# Nanobody binding at an exposed strand of a molybdopterin synthase subunit

The edge of a β-strand offers backbone hydrogen bonds, but a binder that takes them up must also accommodate the charged and nonpolar side chains nearby. This was the problem posed by the site on the Arabidopsis molybdopterin synthase sulfur carrier subunit. All structures and binding changes here were predicted by a computational model, and none was observed experimentally.

Target: MDKEVTKIESDDTSSVEIKVLLFARARELTGVPDLTLKMPSGSTTQKCLDELVLKFPSLEEVRSCVVLALNEEYTTDSAIVQHRDELAIIPPISGG

Starting nanobody: QVQLVESGGGLAKPGGSLRLSCVATGTLFNIVRMGWYRQAPGKDRELVAEILDDGSTYYADSVKGRFTISRDDAKNAVYLQMSDLKSEDTAVYYCNIVDSPDPYVIINPKDYWGQGTRVTVSS

Modelled complex:
């Protein structure tokens, strides 16, 4: 916690909300087709995936083989997510 | 039952100011996000501003520097201070509140909308 408590100012905040779309096996493993994830500002797509696996340990099954898309464009694990971005988690279909 | 009551709309001249208010009543878990949207005649509803439960704020480019969103969690209220109003700000303004049992991993949240308050800016 903070020592001096503070709230005096600050409202420059440091979090974003992103929408996570879960396809195929990822949907099955989590039980939902989508969710919203609150992340620190400056988070990468990899950090978002790490957080998802923390919250849904079953996603470990597919974490190394998923393809990520950000706002309908394939992306890498190092892209920075912005508020209201849509991050799609796309495991391979069949064959694993 | 959750109810949202918006107020503060009306007629303004270009360069003028208005302050919109929205108060939620009813049973809520965590109001993870509050926001204002607007819909002008013949156009789609668009985001104007939103504020998260940690105070993070986000604004549409068209209103940055002119509008300020704030929230009062003791009253379950969200406000929009509008300054330097322009004719393109004419619209019905809707407040939106998103309620979720988990504030970090949000699944199937309760999404509440007000009935709207009209803002008209005319020269």

Numbering is sequential along each chain, not an antibody scheme. Each round mutated the template, meaning the best design so far, and was compared with it.

## The His83 flank, the CDR3 strand and CDR1

Round 1 changed Tyr58 to Val and Val105 to Leu. Tyr58 had hydrogen-bonded to the target's Ser15 backbone and rested on His83, while Val105 lay against target Leu35 and Lys55. Predicted affinity fell sharply. The model could not place the variant reliably, so lost ring contact and crowding at 105 both remained possible causes.

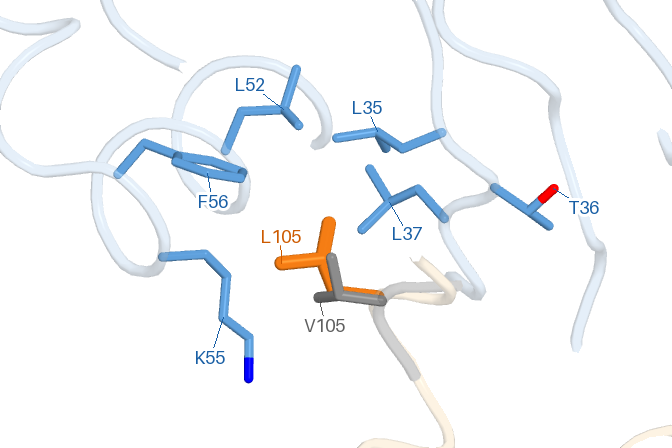
Val105 to Leu near target Leu35, Lys55 and Phe56, with the old side chain gray, the new one orange and target residues blue. The close-ups each come from a single predicted structure, whose polar contacts are dashed; the text follows the consensus of the predictions, so the two can differ.

Round 2 combined Tyr58 to Phe with Ile106 to Leu. Ile106 had touched target Thr36 and shared a backbone hydrogen bond with it. The variant was more likely to bind, by the model, and became the template. Leu106 kept both interactions. Phe58 gave up the hydroxyl's bond but met target Thr13, Val16 and His83, while binder Leu52 left His83. Better nonpolar fit at either position may have contributed.

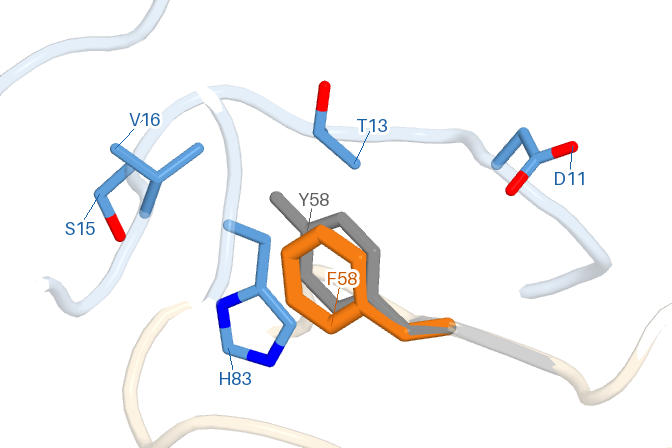
Tyr58 to Phe near target Thr13, Val16 and His83, with the old binder superposed on the new pose.

Round 3 changed Phe29 to Asp, at a CDR1 position with no consistent target contact. Predicted affinity rose, and the mutation was carried forward. Asp29 made no consistent contact either, so the interface did not explain the gain.

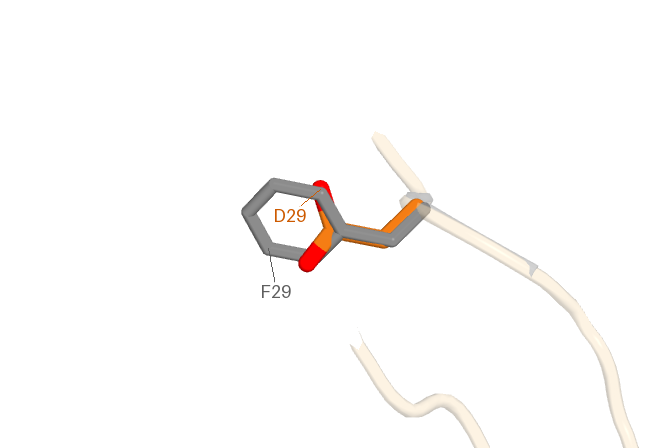
Phe29 to Asp, with no target residue near enough to draw.

Round 4 paired Leu52 to Phe with Leu106 to Phe. Leu52 had lain against target Val16 and Glu17, and Leu106 against Thr36. By the model, binding became far less likely. No dependable pose emerged, and one or both rings may have been too bulky.

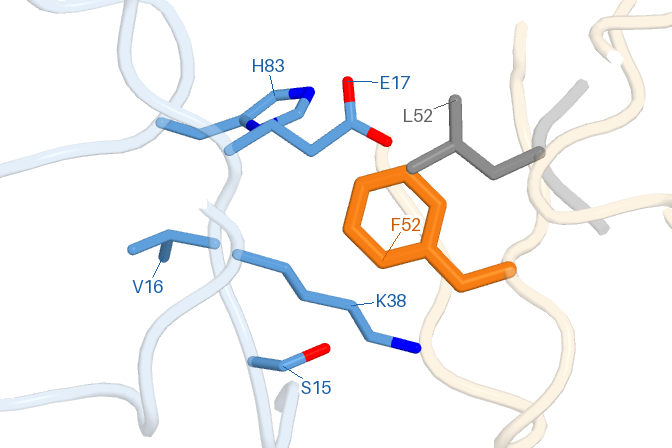
Leu52 to Phe near target Val16, Glu17 and His83.

Round 5 changed Tyr104 to Gly, removing a ring that lay on target Lys38 beside a backbone hydrogen bond to that residue. Predicted affinity fell. Gly104 retained the bond but lost the packing, suggesting that the side chain mattered, although glycine's flexibility may also have loosened CDR3.

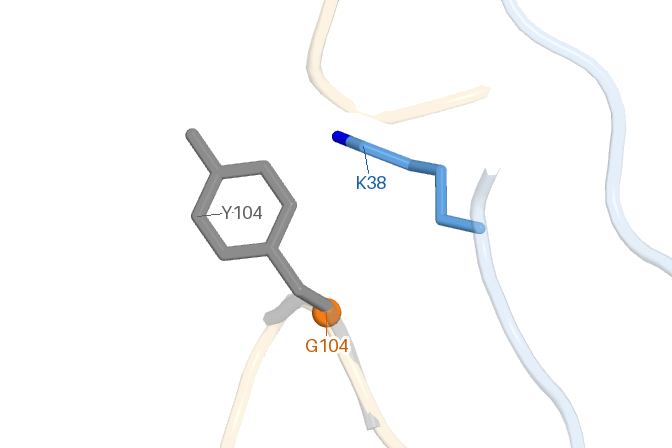
Tyr104 to Gly beside target Lys38.

## CDR2 along Ser15 and Arg84, and CDR3 near Lys38

Round 6 changed Ser56 to Phe and Phe58 to Leu. The serine had hydrogen-bonded to the target's Ser15 backbone, and the ring had rested on His83. The result was a steep drop in predicted affinity. The new ring at 56 touched target Thr13 and His83, and binder Leu58 and Leu52 also met His83, but binder Leu47 lost contact with Arg84. The added packing apparently could not replace the hydrogen bond, the ring at 58, or both.

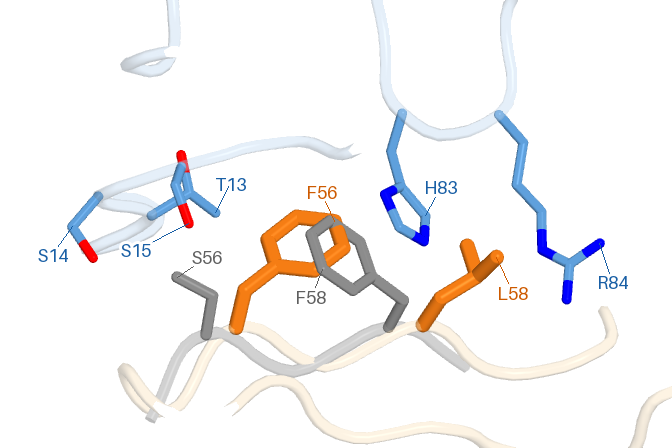
Ser56 to Phe and Phe58 to Leu near target Thr13, Ser15 and His83.

Round 7 changed Glu50 to Asn. The glutamate had formed a salt bridge with target Arg84 and a hydrogen bond with His83. This variant was much less likely to bind, by the model, and its pose was uncertain. Shorter and neutral, asparagine could not form the salt bridge, which probably helped anchor the complex.

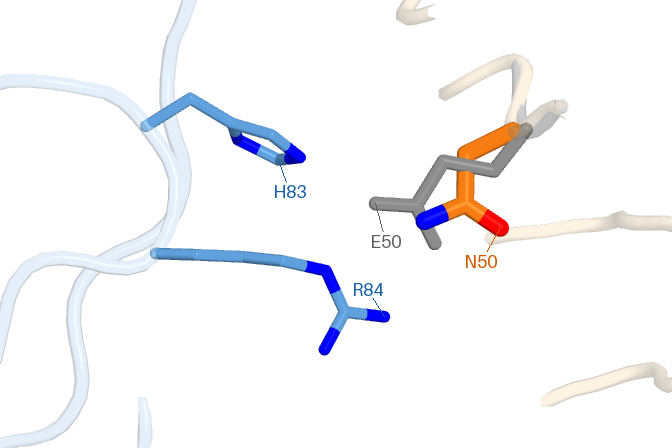
Glu50 to Asn near target His83 and Arg84, with the variant superposed on the earlier pose.

Round 8 introduced Asp54 to Tyr and Tyr104 to Leu. Asp54 had hydrogen-bonded to target Ser15, and Tyr104 had covered Lys38. Predicted affinity dropped heavily. Tyr54 traded that bond for packing on Lys38, Leu104 preserved tyrosine's interactions, and binder Leu52 regained His83. The lost bond or a poorer fit around the lysine could have been responsible.

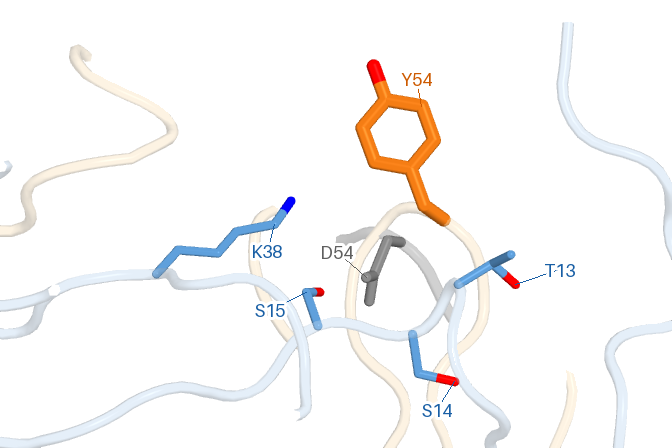
Asp54 to Tyr near target Ser15 and Lys38.

Round 9 changed Ser56 to Asp and Pro103 to Lys. Ser56 had bonded to the target's Ser15 backbone, while Pro103 only grazed Lys38. The model made binding far less likely. Yet Asp56 kept the bond, added another to Ser15 and touched Ser14, and binder Asp54 gained a salt bridge with Lys38, which Lys103 merely brushed. These contacts did not explain the loss. Burying a charge or losing proline's rigidity might have.

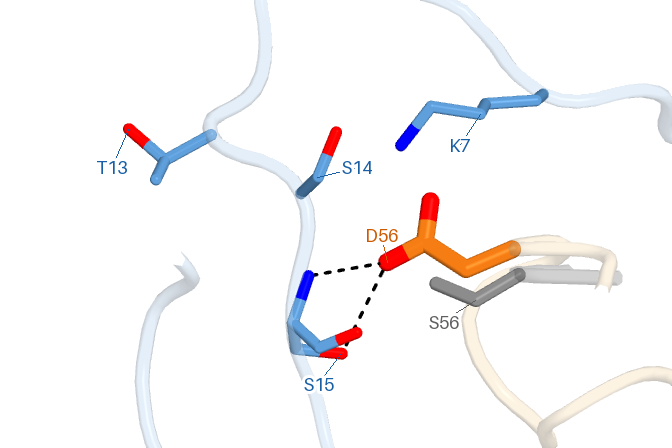
Ser56 to Asp near target Ser14 and Ser15.

## The Thr13 loop and the surroundings of Glu17

Round 10 changed Gly55 to Ile and Val98 to Glu, neither of which had made regular contact with the target. Predicted affinity rose, and both mutations entered the template. Ile55 settled on target Thr13 and Ser14, and binder Ser56 now packed on Ser15. Glu98 sat near the like-charged target Glu17, and three interactions disappeared: binder Leu47 with Arg84, Asp53 with Lys38 and Asp54 with Ser15. The new loop packing was a plausible source of the gain, but neither mutation was tested alone.

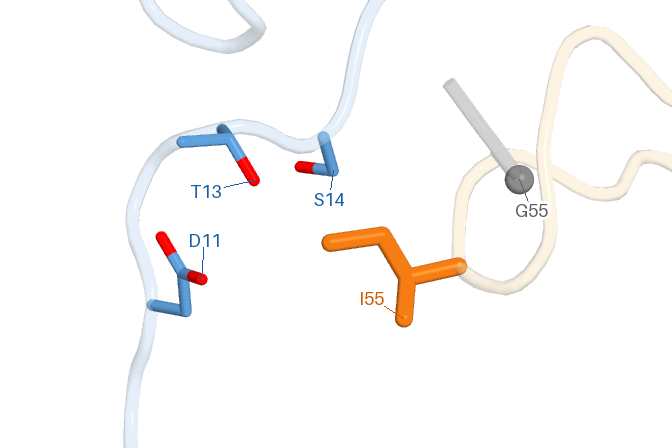
Gly55 to Ile near target Thr13 and Ser14, with the old binder superposed on the new pose.

Round 11 combined Arg33 to Asp with Tyr104 to Phe. Arg33 had formed a salt bridge with target Glu17 while lying near Arg84, and Tyr104 had lain on Lys38. Binding was far less likely, by the model. Asp33 bridged to Arg84 but faced Glu17 with a like charge, and binder Tyr37 lost its hydrogen bond to Arg84. Since Phe104 kept tyrosine's contacts, the charge reversal was the likelier cause.

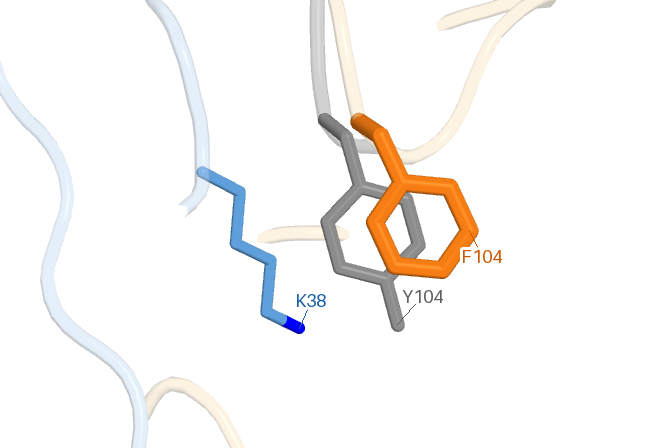
Tyr104 to Phe against target Lys38.

Round 12 changed Leu106 to His, where leucine had packed on target Thr36 and bonded to its backbone. Predicted affinity fell a long way. His106 kept those interactions and added packing and a hydrogen bond with Glu17, while binder Asp53 bridged to Lys38 and Ile107 met Leu35. The contacts did not account for the fall. Perhaps a polar ring was costly to bury where an aliphatic chain had fitted.

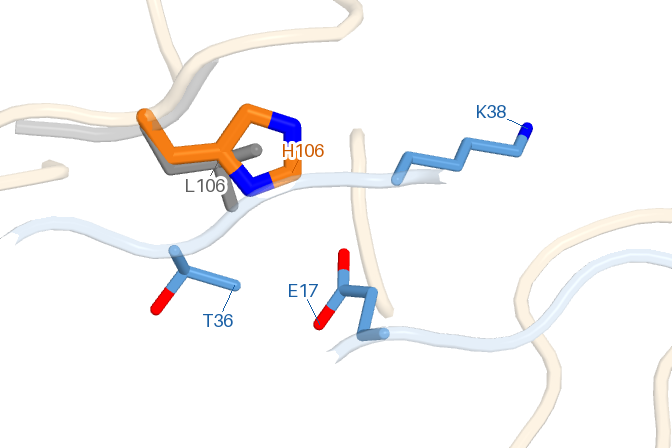
Leu106 to His near target Glu17 and Thr36.

## CDR1 and CDR2 across Ser15, His83 and Arg84

Round 13 changed Leu28 to Phe and Phe58 to Tyr. Leu28 had no regular target contact, and Phe58 rested on His83. Predicted affinity was essentially unchanged, and the template stayed. Phe28 also made no regular contact, while Tyr58 kept His83 and restored the bond to the Ser15 backbone. Either ring seemed acceptable, which cautioned against crediting Phe58 for round 2.

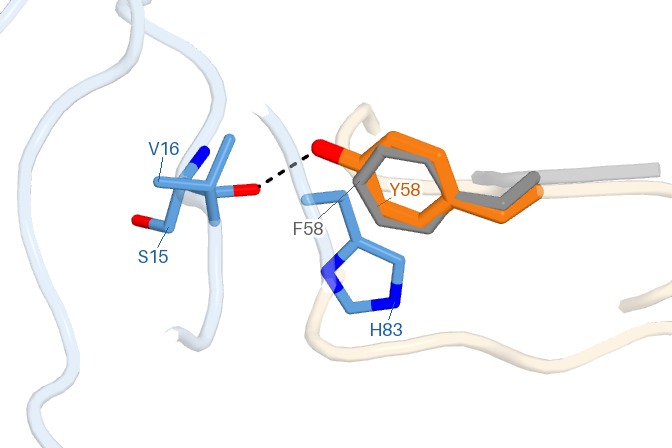
Phe58 to Tyr near target Ser15 and His83.

Round 14 paired Arg33 to Leu with Asp53 to Ser. Arg33 had bridged to target Glu17, and Asp53 only skimmed Ser15. A large fall in predicted affinity followed. Leu33 scarcely reached Glu17, His83 or Arg84. Binder Ser53 bonded to Lys38 and Asp54 to Ser15, but Ile55 lost its packing on Ser14, and Ser56 its packing on Ser15. As in round 11, the missing bridge to Glu17 was a likely contributor.

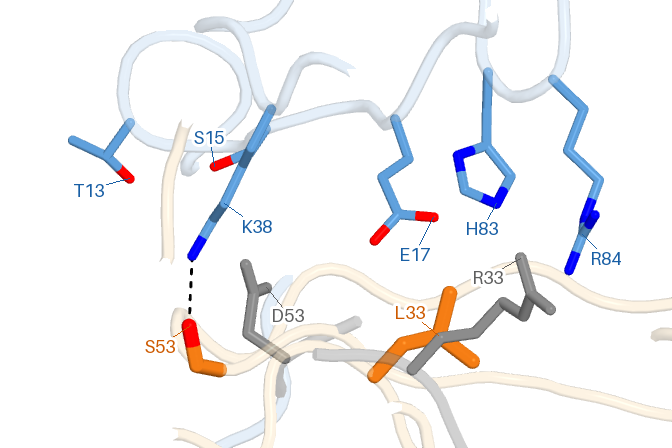
Arg33 to Leu and Asp53 to Ser near target Ser15, Glu17, Lys38 and Arg84.

Round 15 changed Ser56 to Leu and Phe58 to Leu, replacing residues that had engaged target Ser15 and His83, respectively. The model rated the variant much less likely to bind and gave no trustworthy pose. As in round 6, the hydroxyl and ring were lost together, so their roles could not be separated.

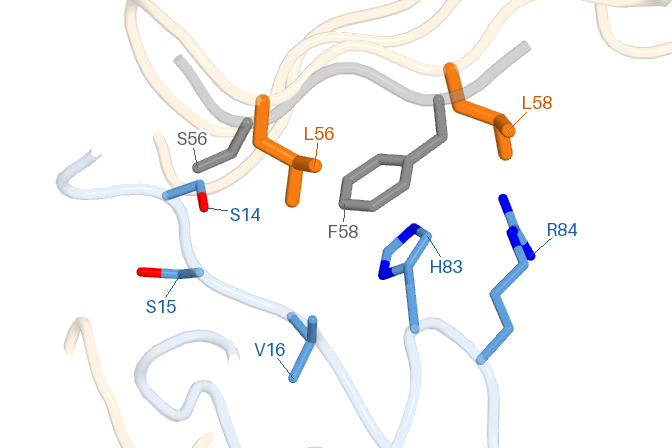
Ser56 to Leu and Phe58 to Leu near target Ser15 and His83.

Round 16 combined Val32 to Thr with Glu50 to Leu. Val32 had only brushed target Glu17 and Lys38, whereas Glu50 bonded to His83 and Arg84. Predicted affinity fell steeply, and the placement was unreliable. Given round 7, losing the carboxylate was probably enough to explain this.

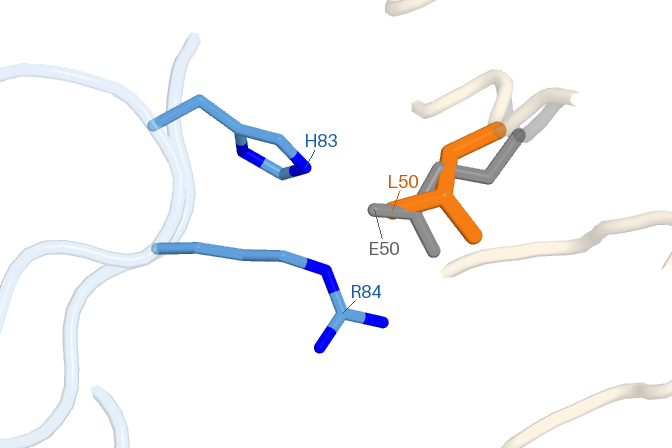
Glu50 to Leu near target His83 and Arg84, with the variant superposed on the earlier pose.

## The whole interface

The best design was the template from round 10, carrying Phe29 to Asp, Gly55 to Ile, Tyr58 to Phe, Val98 to Glu and Ile106 to Leu. Its predicted affinity was far above that of the starting nanobody, and its interface was modelled with confidence.

Final nanobody: QVQLVESGGGLAKPGGSLRLSCVATGTLDNIVRMGWYRQAPGKDRELVAEILDDISTFYADSVKGRFTISRDDAKNAVYLQMSDLKSEDTAVYYCNIEDSPDPYVLINPKDYWGQGTRVTVSS

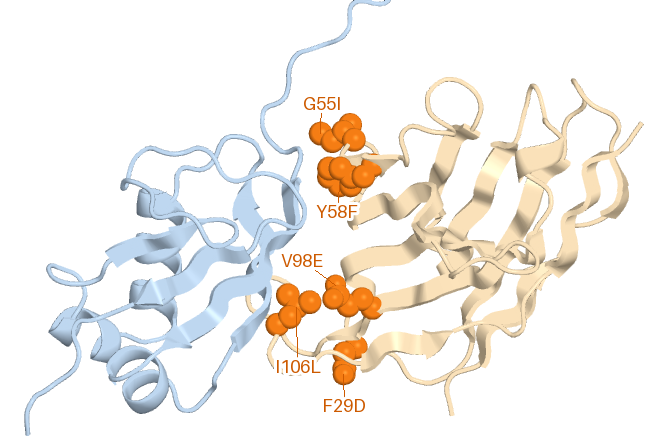
The final complex, with the target pale blue, the binder pale orange and side chains that differ from the start as orange spheres.

The predictions favored complementary charges, with binder Glu50 facing Arg84 and His83, and Arg33 facing Glu17. Binder Tyr37 also bonded to Arg84, and Asp102 bridged to Lys55, though neither was varied. In CDR3, they favored backbone pairing with target Thr36 and Lys38, tyrosine at 104 and an aliphatic chain at 106, with Val105 and Ile107 covering target Leu35 and Phe56. In CDR2, the favored designs had Leu52, a small hydrogen-bonding Ser56, an aromatic ring at 58 and Ile55 against the Thr13 loop, though this evidence came from paired mutations.

The predictions argued against removing the charge at 50 and probably at 33, against glycine at 104 and against histidine at 106. Extra hydrogen bonds or salt bridges were not enough on their own to raise predicted affinity.